# Fitting a nanobody to the charged face of a DUF4406 protein

Charged side chains make an awkward binding surface. They are comfortable in water, and a binder that covers them has to replace that water with suitable polar partners. This site, on a DUF4406 domain-containing protein from Prevotellaceae, mixes positive and negative charges with hydrophobic residues across helices, strands and loops, so a binder must accommodate all three kinds of chemistry at close range.

Target sequence: MRNKKTRKARVYISGPMSGRTKKDYMLHFHRIEQLIRESDEQPVNPTRMWGILQPLFERIPYKYQVILDCLFLASCDEICLLKGHESSRGCALEKEVARWLNLRFCYE

Starting nanobody (VHH): DVQLVESGGGLVQPGGSLRLSCAASGDISSINDMGWYRQAPGKQRELVATILSSGFTAYADSVKGRFTISRDNAKNTVYLQMNSLRPEDTAVYYCNAMRRSGRGSVSSYWGQGTLVTVSS

Predicted complex (target, then binder):
Amino acid sequence: MRNKKTRKARVYISGPMSGRTKKDYMLHFHRIEQLIRESDEQPVNPTRMWGILQPLFERIPYKYQVILDCLFLASCDEICLLKGHESSRGCALEKEVARWLNLRFCYE
Amino acid sequence: DVQLVESGGGLVQPGGSLRLSCAASGDISSINDMGWYRQAPGKQRELVATILSSGFTAYADSVKGRFTISRDNAKNTVYLQMNSLRPEDTAVYYCNAMRRSGRGSVSSYWGQGTLVTVSS
Repeated sequence: MRNKKTRKARVYISGPMSGRTKKDYMLHFHRIEQLIRESDEQPVNPTRMWGILQPLFERIPYKYQVILDCLFLASCDEICLLKGHESSRGCALEKEVARWLNLRFCYE
Repeated sequence: DVQLVESGGGLVQPGGSLRLSCAASGDISSINDMGWYRQAPGKQRELVATILSSGFTAYADSVKGRFTISRDNAKNTVYLQMNSLRPEDTAVYYCNAMRRSGRGSVSSYWGQGTLVTVSS
């Protein structure tokens, strides 16, 4: 159990991407990211959390992308699940990892 | 409890303009973000524009340069100015408001929607 009294809570954003255009889900994730940031928390947004490496990250096989994203998830206190997460395979995996790590769950 | 009431929808010819309004009432002091979604028949609902309490704005690429979101804090009202309207902008437009109340809670509120039809 992490002690939140000394640092900002880190909140991982988990939401559907497949079946949507990149621009559409990027906007949705960005909106939630800013909402979390305004609450004086640290958002972890998988659409941009790799920084300048993000384009290279997106070119590796999907299975490695998921594993690497879970490293970020392991550093978080909370997972925030966006609308549509129920039908997303990526969200399903992230939910299982978050449950194993005993993270707090938040639903949009 | 938050109530959102949209207005300003209607029928307009291509190239025309409309201004949508979304008036918020109730327990609005904690709302951090307001935005507009739209849903065309047979399509998924999509985020069109958002404005945060900080003034930050963001737009879907399909509407950039044509739509402008703005806010009147005194009236607790958010506007969507829609210019250069096209038939593909035809949809029901929904106002949305979001509150992040801290750990484990995001609340989302929706209006009933206002229909915009762009047709000759």

All structures and binding outcomes here were computed by a structure prediction model, and none was measured experimentally. Residues are numbered sequentially along each chain, without an antibody numbering scheme.

In the starting model, the nanobody's D33, Y37, T50 and N96 made polar contacts with target R31. Its CDR2 lay against target H30, Q34 and E38, while CDR3 reached across target L35 toward E41, E78 and C106. Each new design was made from, and compared with, the best so far, called the working design.

## 1. S105N

With S105N in CDR3, the nanobody was about as good a predicted binder as before. The serine had only grazed target C106, whereas asparagine hydrogen-bonded to the backbone of target Y107. Binder V106 also gained a backbone hydrogen bond with Y107 but lost its packing against C106. The gains and loss may have cancelled, and the mutation was not kept.

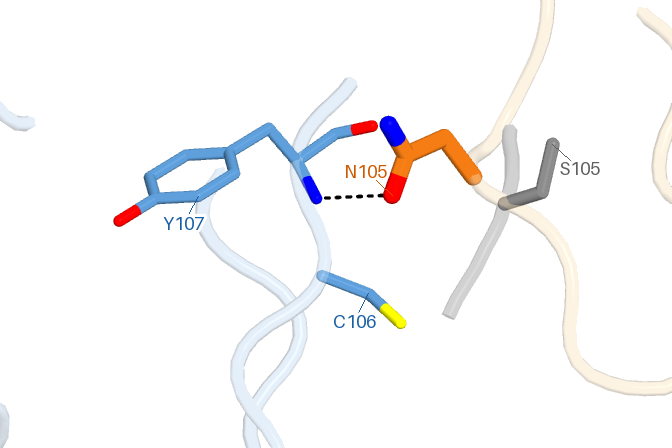
S105N near target C106 and Y107, with the old side chain in gray, the new one in orange and target residues in blue. Throughout, dashed lines are the polar contacts of just the one model drawn; only those that persist from model to model count as bonds in the text.

## 2. R103G

R103G, also in CDR3, left predicted binding essentially unchanged. The arginine had rested against target R104, putting like charges close together. Glycine removed both the repulsion and the packing, and binder R100 picked up a backbone hydrogen bond to target S39. This looked like an even trade, so R103 stayed.

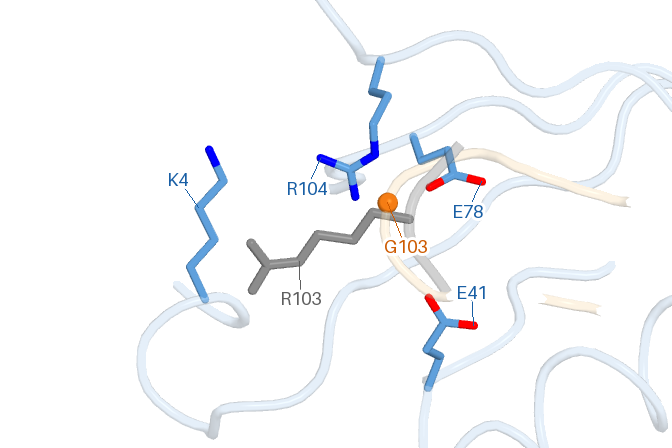
R103G with target K4, E41, E78 and R104.

## 3. Y59F

The CDR2 mutation Y59F gave a comparable predicted binder. Both rings made only glancing contact with target L27, so the tyrosine hydroxyl apparently contributed little to the interface. The working design stayed as it was.

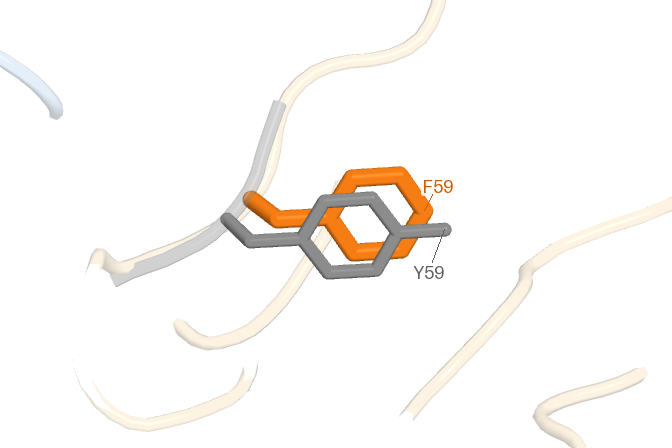
Y59F, with no target residue close enough to be drawn.

## 4. M34E + M98N

Combining M34E in CDR1 with M98N in CDR3 produced a far poorer predicted binder. Binder M34 had been peripheral to the interface, but M98 had nestled among target R31, I32, L35 and E108. The variant could not be placed confidently on the target. A short, polar asparagine probably replaced that greasy contact badly, although the new charge at 34 could also have mattered.

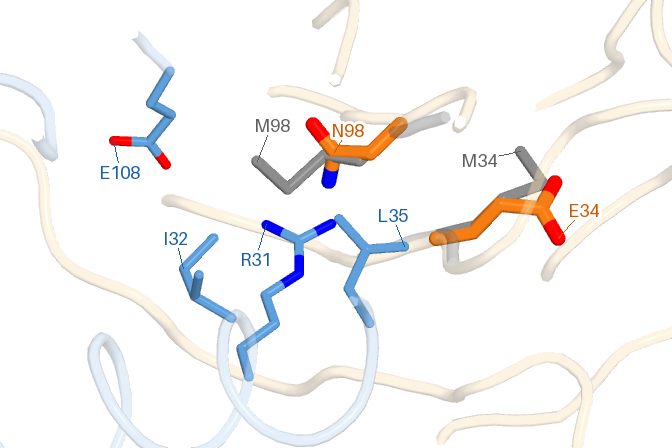
M34E + M98N laid onto the earlier design's pose, with target R31, I32, L35 and E108.

## 5. G35E + T50E

G35E in CDR1 and T50E in CDR2 together made the nanobody a much poorer predicted binder. Binder G35 had skimmed target R31, and T50 had both touched and hydrogen-bonded to it. Glutamates might seem natural partners for an arginine, yet no reliable pose emerged. There may have been too little room for longer, charged side chains here.

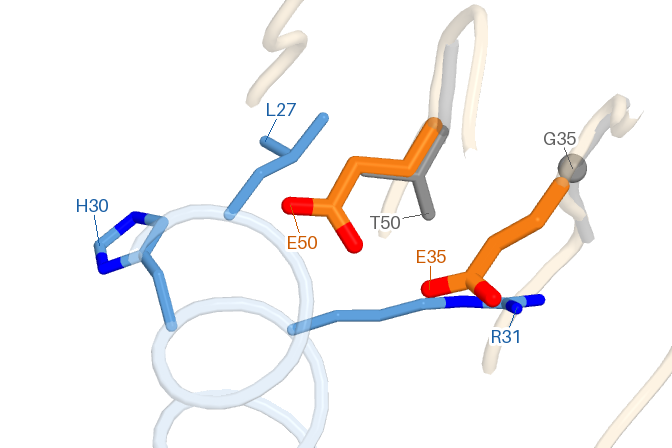
G35E + T50E laid onto the earlier design's pose, with target L27, H30 and R31.

## 6. S54R + A58H

A poorer predicted binder resulted from S54R + A58H, both in CDR2. Binder S54 had hydrogen-bonded to target E38, and A58 had sat just within reach of target L27 and H30. Both replacements added bulk, but the pose became too uncertain to show which caused trouble.

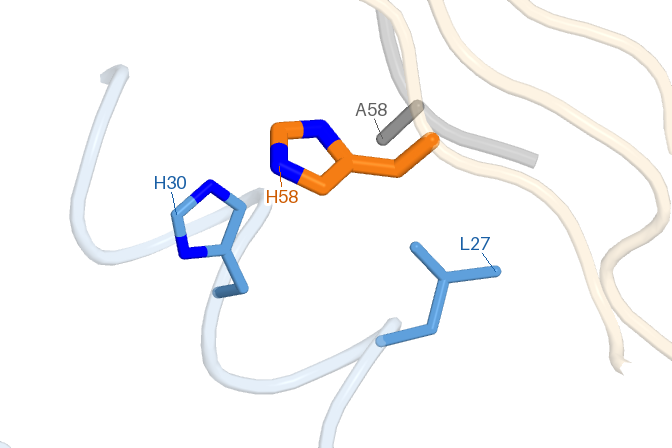
A58H beside target L27 and H30.

## 7. R100Y + R103L

The CDR3 pair R100Y + R103L was a far poorer predicted binder. Binder R100 had lain against target L35 and formed salt bridges with E41 and E78, which neutral tyrosine cannot make. No dependable pose remained. Since design 2 had tolerated losing R103, the loss of R100 was the likelier cause.

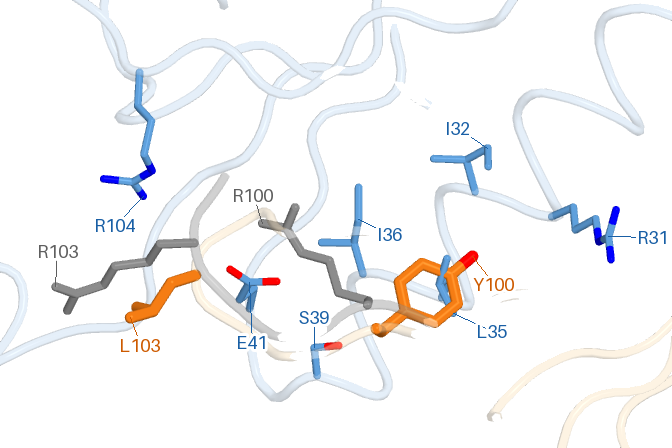
R100Y + R103L laid onto the earlier design's pose, with target R31, I32, L35, I36, S39, E41 and R104.

## 8. D33S + L52Q

D33S in CDR1, together with L52Q in CDR2, gave a better predicted binder. The aspartate had formed a salt bridge with target R31, and serine replaced this with side-chain and backbone hydrogen bonds. Glutamine lay against target Q34 and E38, as leucine had. Serine may be cheaper to bury than a charge, and glutamine may better suit its polar neighbours, but their contributions could not be separated. This became the working design.

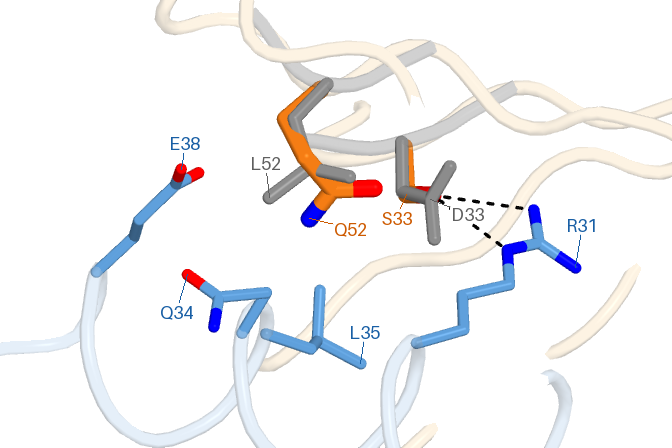
D33S + L52Q with target R31, Q34, L35 and E38.

## 9. M98L

M98L in CDR3 made the nanobody a better predicted binder and was carried forward. Leucine kept methionine's contacts with target R31 and L35 while giving up those with I32 and E108. Nearby, binder N96 gained a backbone hydrogen bond to R31. The shorter, branched side chain perhaps let the loop settle more snugly, making fit more valuable than reach.

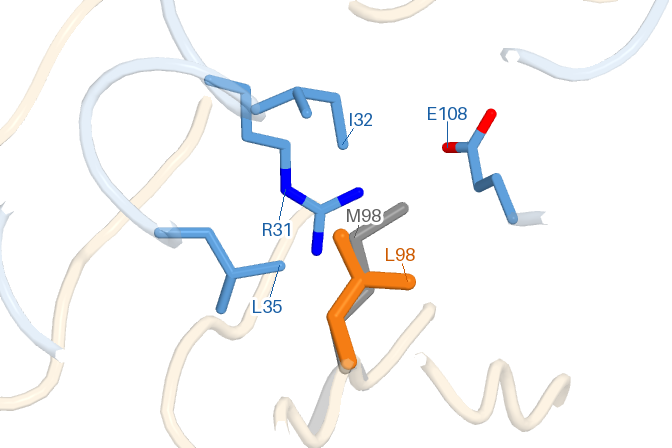
M98L among target R31, I32, L35 and E108.

## 10. S33D + R100A

With S33D + R100A, the design became a far poorer predicted binder. The first mutation undid the serine that hydrogen-bonded to target R31. The second removed the side chain that covered target L35 and paired with E41 and E78. The complex could no longer be modelled confidently. Because the starting design had held a pose with D33, suspicion fell mainly on R100A.

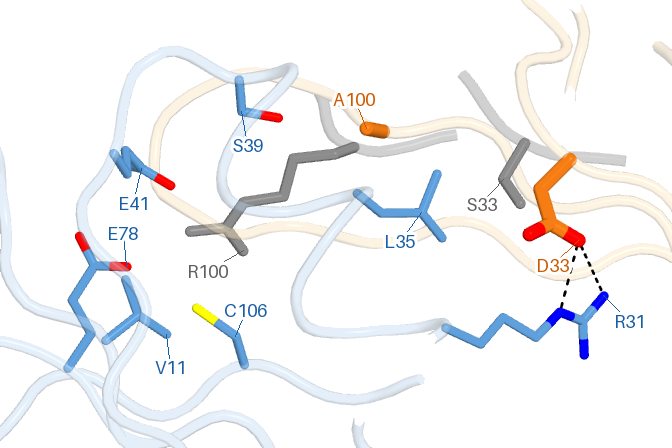
S33D + R100A with target V11, R31, L35, S39, E41, E78 and C106.

## 11. R100H + G104L

R100H + G104L, both in CDR3, yielded a much poorer predicted binder. Histidine is shorter than arginine and mostly neutral, so it was unlikely to preserve the salt bridges to target E41 and E78. Binder G104 had made a backbone hydrogen bond to E78, which a leucine could disturb by reshaping the loop. With no trustworthy pose, either explanation remained possible.

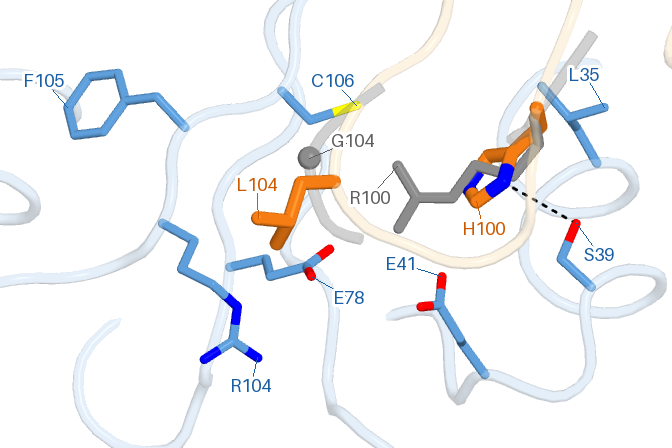
R100H + G104L with target L35, S39, E41, E78, R104, F105 and C106.

## 12. S33Y + A97W

Introducing S33Y in CDR1 and A97W in CDR3 gave a poorer predicted binder. Tyrosine abandoned the serine's hydrogen bonding to target R31, lying instead against Q34, L35 and E38 and hydrogen-bonding to E38. Tryptophan found no stable target contact, where alanine had brushed R31.

Binder Y37 gained contacts with target E108, and binder R45 with target R20. However, binder N32 lost target L35, Q52 lost its packing against E38, and S54 lost its hydrogen bond there. The added bulk seems to have shifted the interface into a less favorable arrangement.

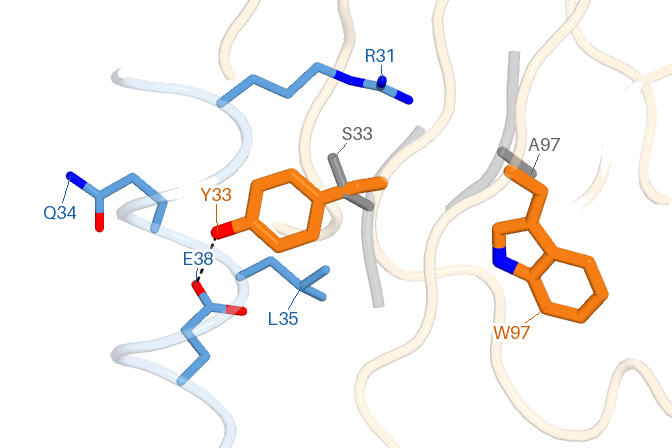
S33Y + A97W with target R31, Q34, L35 and E38.

## 13. L98G

L98G alone made a far poorer predicted binder. Glycine removed the side chain that had rested on target R31 and L35, and the model found no convincing pose. Lost packing and a more flexible CDR3 could both have contributed. Together with designs 4 and 9, this suggested that position 98 needs hydrophobic bulk.

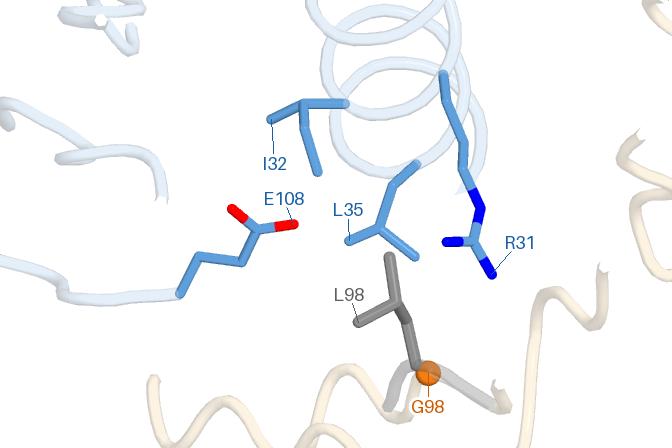
L98G laid onto the earlier design's pose, with target R31, I32, L35 and E108.

## 14. S33D + S53A

Pairing S33D with S53A in CDR2 led to a poorer predicted binder. Aspartate restored the salt bridge to target R31 in place of serine's hydrogen bonding, and binder F56 lost its packing against target Q34. Position 53 remained at the fringe of target E38. Read alongside design 8, this pointed to a preference for serine at 33, though neither design changed that position alone.

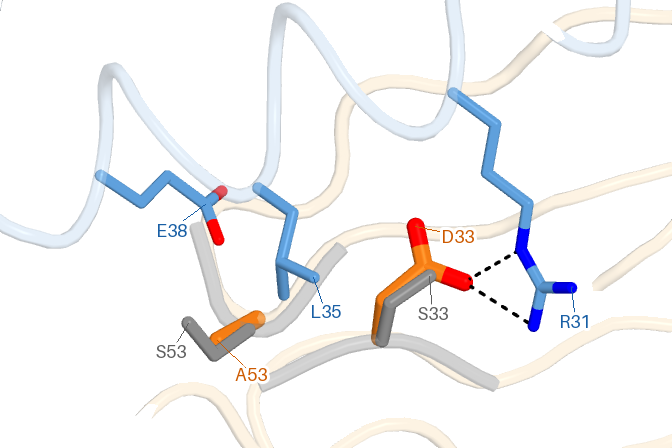
S33D + S53A with target R31, L35 and E38.

## 15. M34T + S53K

M34T in CDR1 plus S53K in CDR2 produced a better predicted binder, which became the working design. Before and after, position 34 only grazed target R31, and position 53 only grazed target E38. Binder S54, however, gained a backbone hydrogen bond to E38. A subtle loop adjustment, or lysine's charge near that glutamate, may have helped, but the contacts did not establish which mutation mattered.

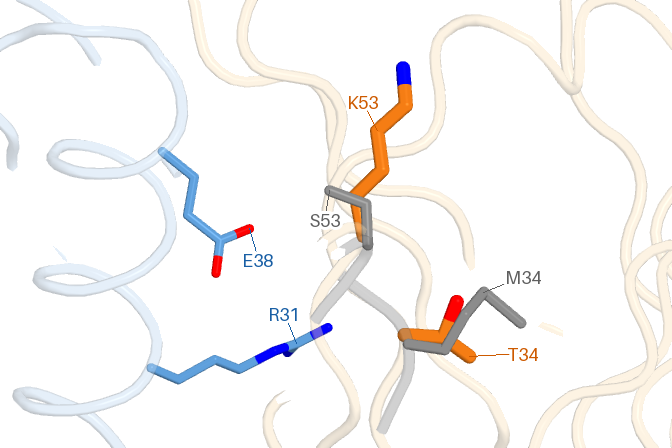
M34T + S53K with target R31 and E38.

## 16. S54R + F56H

S54R + F56H in CDR2 was neither a better nor a poorer predicted binder, and was not kept. Arginine retained the backbone hydrogen bond to target E38 but exchanged serine's side-chain hydrogen bond for packing. Position 56 was marginal with either ring, and binder D61 lost its salt bridge to target K23. The tolerance of R54 here hinted that A58H had been the problem in design 6, although the surrounding sequence differed.

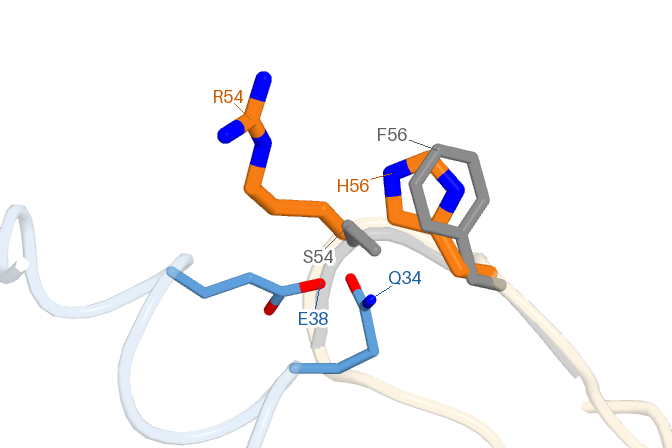
S54R + F56H beside target Q34 and E38.

## 17. N96L + S105Y

The CDR3 mutations N96L + S105Y gave a far poorer predicted binder. Binder N96 had held target R31 through both side-chain and backbone hydrogen bonds, while S105 had little contact with target C106. The variant had no reliable pose. Leucine's inability to hydrogen-bond through its side chain was a plausible cause, though tyrosine's bulk could not be excluded.

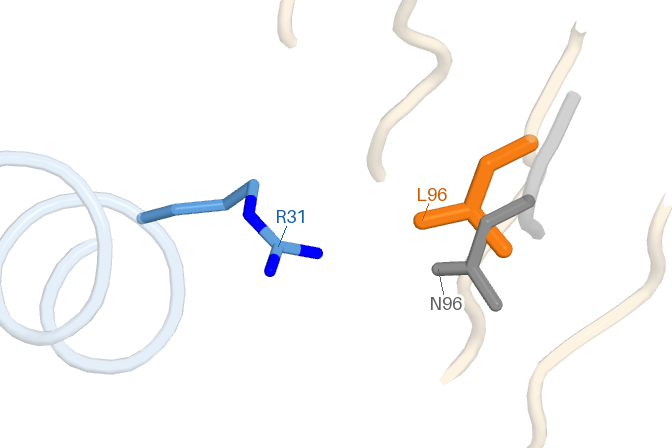
N96L next to target R31.

## 18. S105E

After S105E, the nanobody was an essentially equivalent predicted binder. Glutamate, like serine, scarcely reached target C106. As in design 1, this position accepted a different polar residue without clear benefit, and the serine stayed.

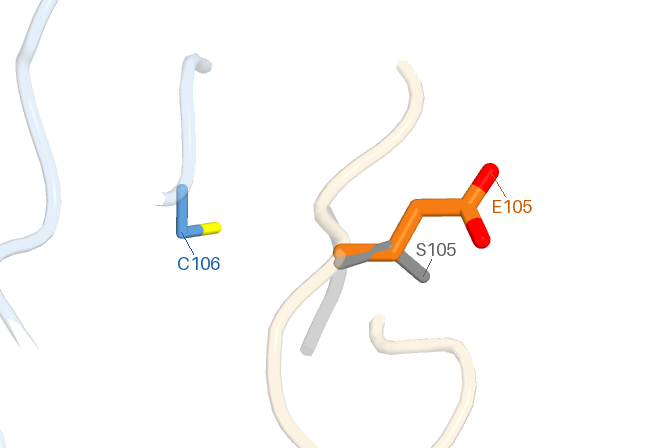
S105E next to target C106.

## The final design

Design 15 was the best overall, carrying D33S + M34T + L52Q + S53K + M98L. It was a far better predicted binder than the starting nanobody, although confidence in its modelled interface was only moderate.

Final nanobody: DVQLVESGGGLVQPGGSLRLSCAASGDISSINSTGWYRQAPGKQRELVATIQKSGFTAYADSVKGRFTISRDNAKNTVYLQMNSLRPEDTAVYYCNALRRSGRGSVSSYWGQGTLVTVSS

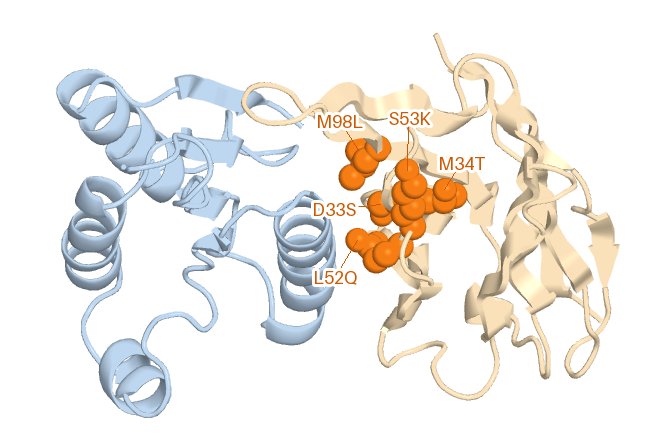
The whole final complex, with the target in pale blue, the binder in pale orange and side chains that differ from the start as orange spheres.

## What this target wants

The predictions favor surrounding target R31 with neutral hydrogen-bonding residues, here binder S33, Y37 and N96, backed by packing from L47 and T50. They also favor a hydrophobic side chain at binder position 98 against target R31 and L35, with leucine preferred to methionine.

At binder position 100, the predictions favor arginine, long enough to cross target L35 and pair with E41 and E78. Every design that replaced it fared far worse, though each carried a second mutation. The backbone of binder G104 also engaged E78. Around target Q34 and E38, the favored design placed polar residues, Q52 and S54. Binder positions 59, 103 and 105 accepted the single substitutions tried.

The predictions argue against a short polar residue or glycine at binder position 98. With less certainty, because the mutations came in pairs, they also discourage losing the charge at 100 or the amide at 96, adding large aromatics at 33 and 97, and crowding target R31 with acidic side chains simply because it is positive.